# Fitting an antibody to a flavodoxin-like domain

A surface that mixes acidic and basic side chains with exposed backbone and small hydrophobic patches poses a chemical problem: a binder must cover the greasy spots while replacing the water it strips from polar groups. Here that surface belongs to a flavodoxin-like domain-containing protein, and the binder is an antibody Fv. All structures and outcomes below are computed rather than measured.

Target: MDYQGKKCLIAYFSHAGMNYVSGKIVDLPVGNTERAAQMLRLFTGGDLFHIRTASVYPNDYQEVVKIAKKEKADNARPVLERDIDSIDDYDVIFLGYPNWCGTMPMALWTFLENHDFTDKTIYPFCTHEGSGVGHSLEDIHALCPTAKLGKSLALLGTTIEDAEDDIRRWLRD

Starting design: VH: QVQLVQSGAEVKKPGASVKVSCKASGYTFTDYYMNWVRQAPGQGLEWMGEISRGGRFKYYDEKFQGRVTMTRDTSISTAYMELSRLRSDDTAVYYCARALPDSGFSADYWGQGTTVTVSS VL: DIQMTQSPSFLSASVGDRVTITCRASQSINKYLAWYQQKPEKAPKRLIYKASTLASGVPSRFSGSGSGTEFTLTISSLQPEDFATYYCQQNLNIHLTFGQGTKLEIK

Backbone model:
Amino acid sequence: MDYQGKKCLIAYFSHAGMNYVSGKIVDLPVGNTERAAQMLRLFTGGDLFHIRTASVYPNDYQEVVKIAKKEKADNARPVLERDIDSIDDYDVIFLGYPNWCGTMPMALWTFLENHDFTDKTIYPFCTHEGSGVGHSLEDIHALCPTAKLGKSLALLGTTIEDAEDDIRRWLRD
Amino acid sequence: QVQLVQSGAEVKKPGASVKVSCKASGYTFTDYYMNWVRQAPGQGLEWMGEISRGGRFKYYDEKFQGRVTMTRDTSISTAYMELSRLRSDDTAVYYCARALPDSGFSADYWGQGTTVTVSS
Amino acid sequence: DIQMTQSPSFLSASVGDRVTITCRASQSINKYLAWYQQKPEKAPKRLIYKASTLASGVPSRFSGSGSGTEFTLTISSLQPEDFATYYCQQNLNIHLTFGQGTKLEIK
């Protein structure tokens, strides 16, 4: 992976609060994708950008699942709370998200459609509880056809606190 | 000989703003993140926020969001923190402190502190 | 945000004593914890980072240990210059948080 000496953006979506972890619903003060993004910041010195929707997702896990399913079914573009002005200064984009409904959350469609990824390298990292990346890599490719889609990393949320070695190995590849 | 030299003490009335400067020397300014931390009299350390190496990203604690602005001027190696709509409970010593990923973003060098007093 | 809780809040000890201060995180922070020393009317000074790495120029009587949610700062033999307030700080989550501090006093 060729990120050293390059300007890196770490753009991610993460939902804190009640999450499905290891077969249980658990209150996470910091969501799993955010924990992975912050480890990437420690290793790469990249700039963090937390992709947040203008409408707040509820804390209740089952309500979040219902909203996520409807957003996917409707092919929604949730409005972002804020967006960065431009990604032009970055060579490498680390793109982080949980697997929601077999792909990335629809807020990532909003983000990816708002920016030109021509000549950028995108490295996806996806948190999940057993489903892996789902269809997300194909969806990223379809949204960003002029970007280079680099090697992805699937991280099990159950063991996210142990993910440091996985992330380091991924960065070395 | 890393140094972070802050601007002098300030006395302000409620509702005013204060802008504290932090001039860096002895290192490459753009290689480091800058943090701002305050300490009210007799109290502990309170993180206010961090500005990225290039100044593009600013990460603020929620309690200061909407009142704090952090900037940096790379031409004079100086970081700034501005706090608006001051209240008496903003009376504190304000520190700048640099950080780097290699040390896990811990602060290795600190400014001397700037006392800001907010009183009627 | 990740809450950091130090104990004790106050500690009285004699020169030559072995002192232990603990810090607990509300969520795992792996090893991303720093320790600072602050003397009255002075800026903090970093002692330890990444839980156990001694900062440059810090005497070897200081040591740090722990990972996950439980962390310890140890001073093996107190010196007169060690009477100060000690703070832990988590550095994993960008909304960095300090413990409330431990004031170490003579006797």

Antibody residues are labelled HC (heavy chain) or LC (light chain) and numbered sequentially along each chain; unlabelled residues are the target's. Each variant is built on and compared with the baseline, the best design so far.

## The heavy-chain loops facing L42 to D47

Flagging HC S52→K: probably far looser than the baseline. The serine, in CDR-H2, only grazes D47, and with lysine the complex has no reliable modelled arrangement. A salt bridge to D47 looks plausible on paper, but the long side chain may have no room.

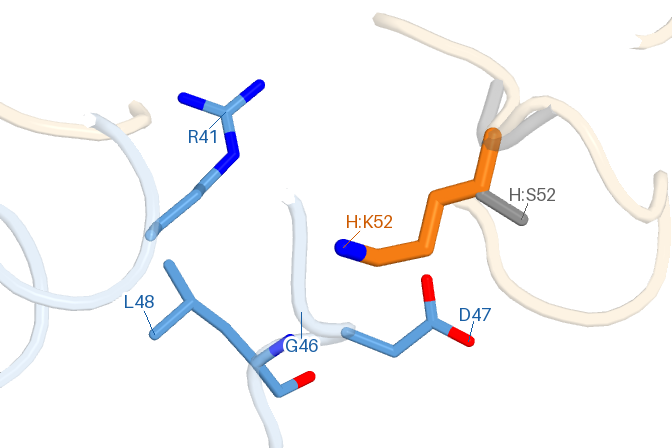
HC S52→K laid onto the baseline pose near R41, D47 and L48, with the old side chain gray, the new one orange and target residues blue. Throughout, dashed lines are the polar contacts of just the one model drawn; the discussion ignores those that don't recur across predictions.

By the model's reckoning, the HC G104→V variant is a much weaker binder. This CDR-H3 glycine brushes L42, whereas the valine variant cannot be placed with confidence. The loop may need glycine's small size or its unusual backbone freedom.

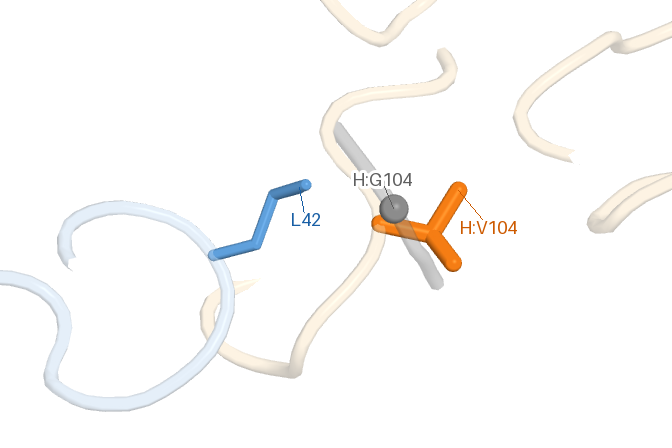
HC G104→V laid onto the baseline pose beside L42.

HC Y33→R is likely a setback. The CDR-H1 tyrosine hydrogen-bonds to the backbone of G45, and arginine leaves the binding geometry uncertain. Arginine also donates hydrogen bonds, but its flexibility, or its charge near R41, may suit the site poorly.

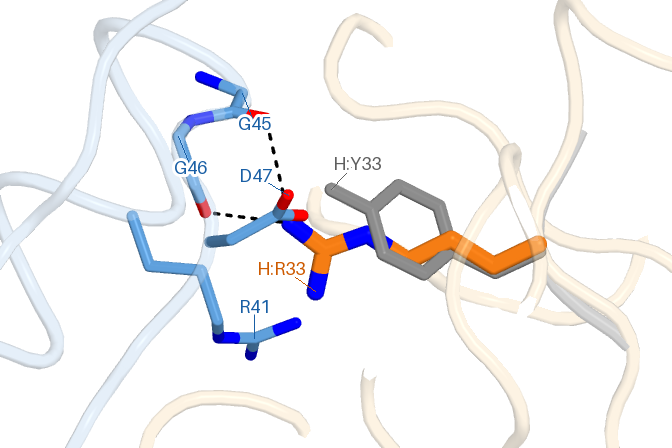
HC Y33→R near R41, G45 and D47.

## Around the Q38 helix and the L48 strand

LC N93→G is probably indistinguishable from the baseline and is not kept. In CDR-L3, a hydrogen bond to Q38 gives way to glancing contact with Q38 and R41. LC I94 also stops resting on R41, while HC R53 settles against G45. The asparagine's bond appears dispensable.

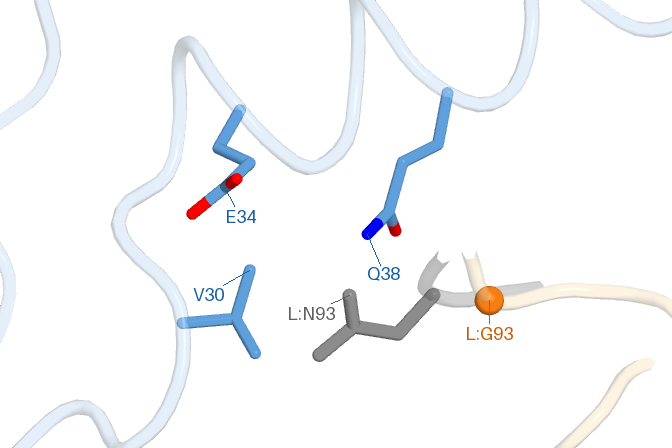
LC N93→G near V30, E34 and Q38.

The model rates LC Y32→K a far weaker binder. This CDR-L1 tyrosine lies against L42 and hydrogen-bonds to E164; the lysine variant finds no dependable pose. Lysine could pair with E164, but it presumably covers L42 poorly and brings positive charge near R168.

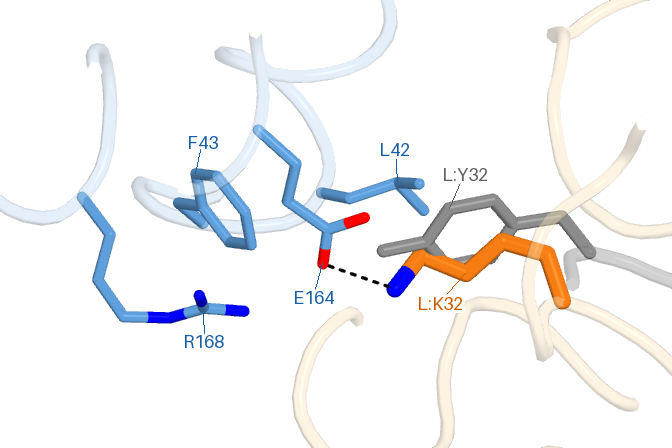
LC Y32→K near L42, E164 and R168.

HC Y59→G is likely a large setback. The CDR-H2 tyrosine both leans on L48 and hydrogen-bonds to its backbone. Glycine has no side chain for either job, which may be why no convincing complex emerges.

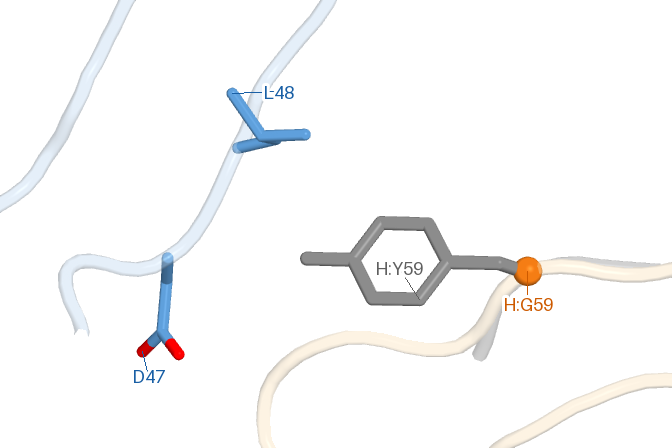
HC Y59→G laid onto the baseline pose beside D47 and L48.

Flagging LC I94→S: probably looser than the baseline. The CDR-L3 isoleucine nestles against Q38 and R41, and its backbone hydrogen-bonds to Q38. Serine could offer the same backbone bond, yet its pose is uncertain, suggesting that the side chain's nonpolar bulk matters.

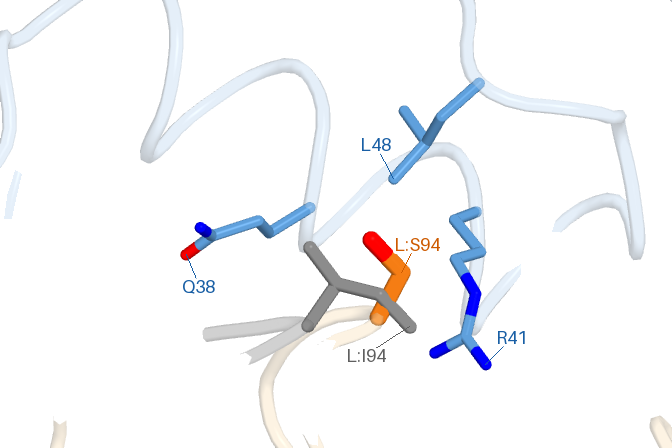
LC I94→S near Q38, R41 and L48.

By the model's reckoning, LC I94→H binds more weakly than the baseline. Histidine trades the Q38 contacts for a hydrogen bond to R41 and packing against R41 and L48, while HC R56 gains a salt bridge to D85. However, HC Y33 and LC N93 lose their hydrogen bonds, and HC Y59 loses its packing on L48. The ring seems to fit at the expense of the wider interface.

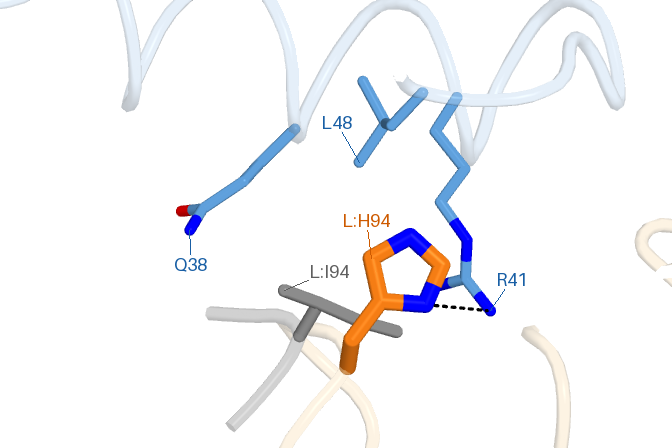
LC I94→H near Q38, R41 and L48.

## The loops at V30 and G45

LC Q27→F is likely an improvement and becomes the baseline. The CDR-L1 glutamine touches P29 and hydrogen-bonds to the backbone of V30. Phenylalanine gives up that bond and lies across both residues, whose nonpolar side chains plausibly prefer a ring. LC S28 and LC N30 gain hydrogen bonds to R35, although LC I94 loses its packing on R41.

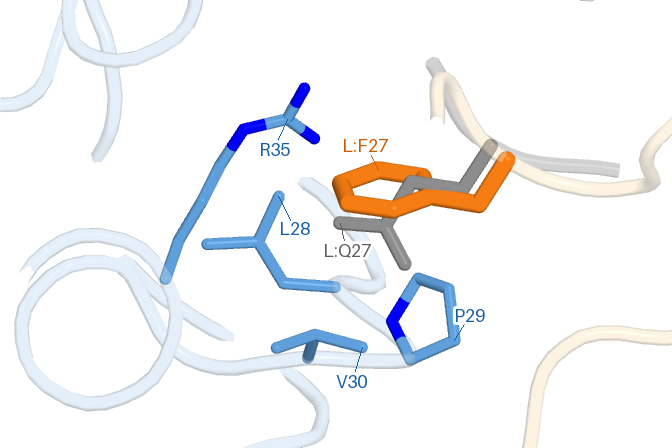
LC Q27→F near P29, V30 and R35.

HC P101→H is probably tighter than the baseline and is carried forward. In CDR-H3, proline meets only G45, while histidine spans L42, T44 and G45. HC Y33 gains a hydrogen bond to D47 and LC I94 returns to R41, while LC S28 loses a bond to R35 and its contacts with E161. Broader coverage of the helix end appears to outweigh those losses.

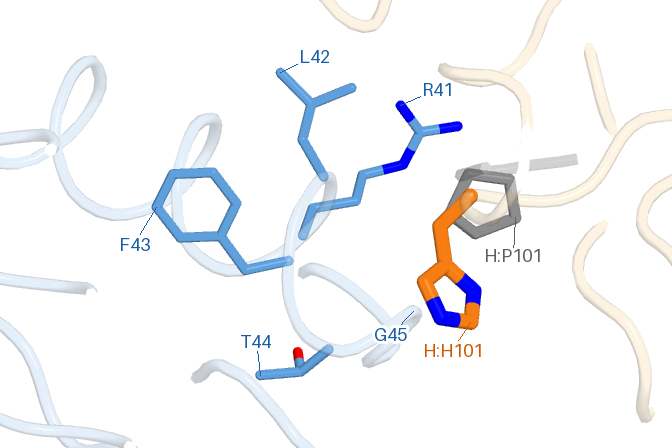
HC P101→H near L42, T44 and G45.

## CDR-H2 along the strand

The model rates HC Y59→I a far weaker binder. Isoleucine keeps neither of tyrosine's interactions with L48 and makes no lasting target contact. HC F57 picks up Y90, but LC I94 slips off R41. Together with the glycine variant, this suggests that the position needs tyrosine's reach and perhaps its hydroxyl, beyond mere hydrophobicity.

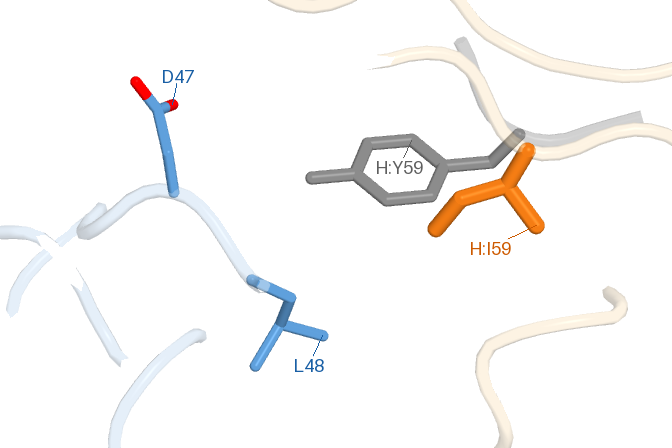
HC Y59→I beside D47 and L48.

HC R53→Y is likely an improvement and joins the baseline. Tyrosine preserves arginine's hydrogen bond to the G45 backbone and adds packing against G45 and D47. LC I94 gains contact with L48, while HC Y33 loses its own bond to G45. Even beside an aspartate, a flat ring with a polar tip seems more useful here than a positive charge.

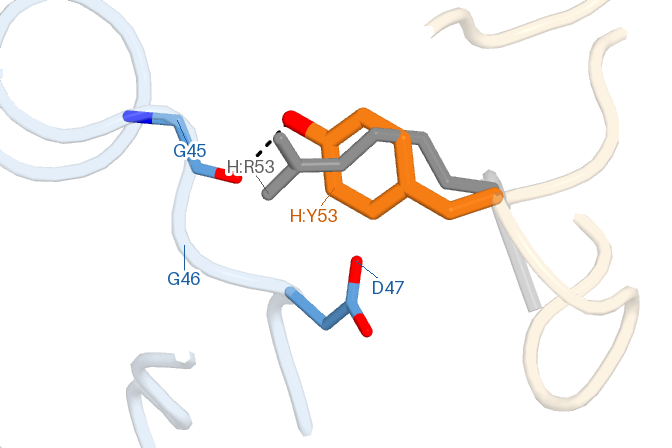
HC R53→Y near G45, G46 and D47.

Flagging HC F57→P: probably looser than the baseline. Phenylalanine sits among L9, D47, F49 and I84, and proline retains only D47. A new hydrogen bond from HC S52 to D47 apparently cannot make up for uncovering the hydrophobic patch.

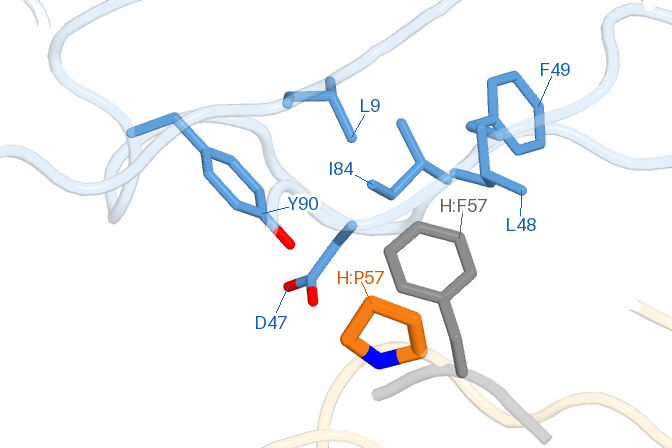
HC F57→P near L9, D47, F49 and I84.

## Either side of L42

By the model's reckoning, HC H101→L binds much more weakly than the baseline. Leucine holds L42 and G45 but misses T44, while LC N93 gains packing on Q38. Proline misses T44 too, so histidine's shape or polarity may matter, though the contacts hardly explain so large a drop.

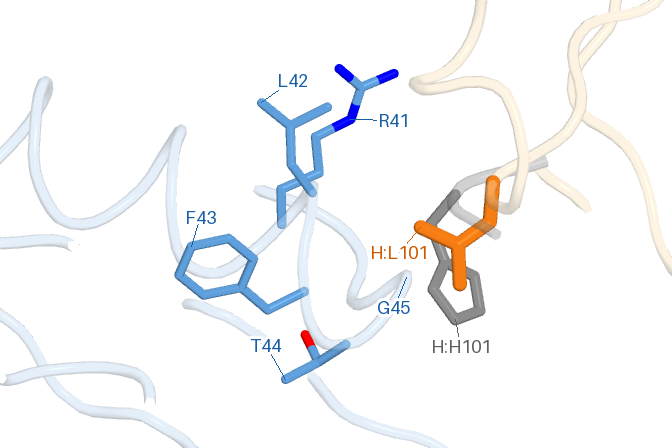
HC H101→L near L42, T44 and G45.

LC Y32→R is likely a setback. In this baseline, tyrosine rests on L42 and hydrogen-bonds to both E164 and R168. Arginine keeps L42 and forms a salt bridge with E164, but puts its charge close to R168, even as LC K31 leaves that residue's vicinity. As with lysine, a cation seems less suited than a neutral hydroxyl to neighboring opposite charges.

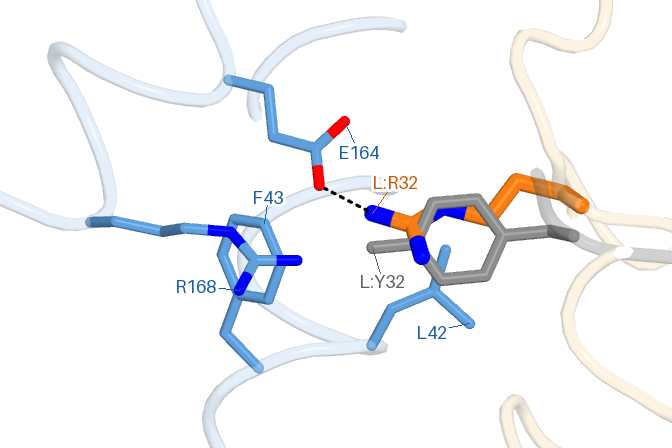
LC Y32→R near L42, E164 and R168.

## The interface as a whole

The best design combines LC Q27→F + HC P101→H + HC R53→Y and is predicted to bind far better than the start.

Final design: VH: QVQLVQSGAEVKKPGASVKVSCKASGYTFTDYYMNWVRQAPGQGLEWMGEISYGGRFKYYDEKFQGRVTMTRDTSISTAYMELSRLRSDDTAVYYCARALHDSGFSADYWGQGTTVTVSS VL: DIQMTQSPSFLSASVGDRVTITCRASFSINKYLAWYQQKPEKAPKRLIYKASTLASGVPSRFSGSGSGTEFTLTISSLQPEDFATYYCQQNLNIHLTFGQGTKLEIK

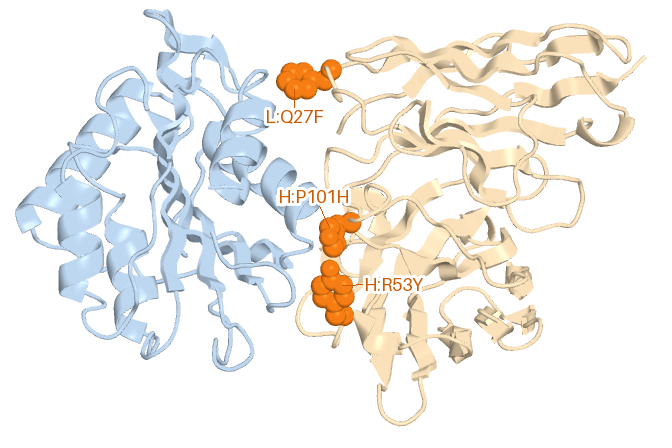
The final complex, with the target pale blue, the antibody pale orange and side chains that differ from the start as orange spheres.

The predictions favor rings laid over the target from L42 to F49, often with a polar group to meet exposed backbone. Tyrosines at HC 53 and HC 59 bond to the backbone of G45 and L48, respectively, and HC Y33 bonds to D47. HC H101 covers the helix end, and HC F57 fills the hydrophobic patch. R41 pairs with HC E50 and touches HC F105, while HC R56 pairs with D89, though no variant tests these three antibody positions.

On the light chain, the predictions favor tyrosine at LC 32 to serve E164 and R168, isoleucine at LC 94 against R41 and L48, and phenylalanine at LC 27, which rests on R35 in the final model. They disfavor lysine at HC 52 and valine at HC 104, where small residues seem to fit best. They also argue against removing the rings at HC 57, HC 59 or HC 101, and against swapping HC Y33 or LC Y32 for a positive residue simply because an acid lies nearby.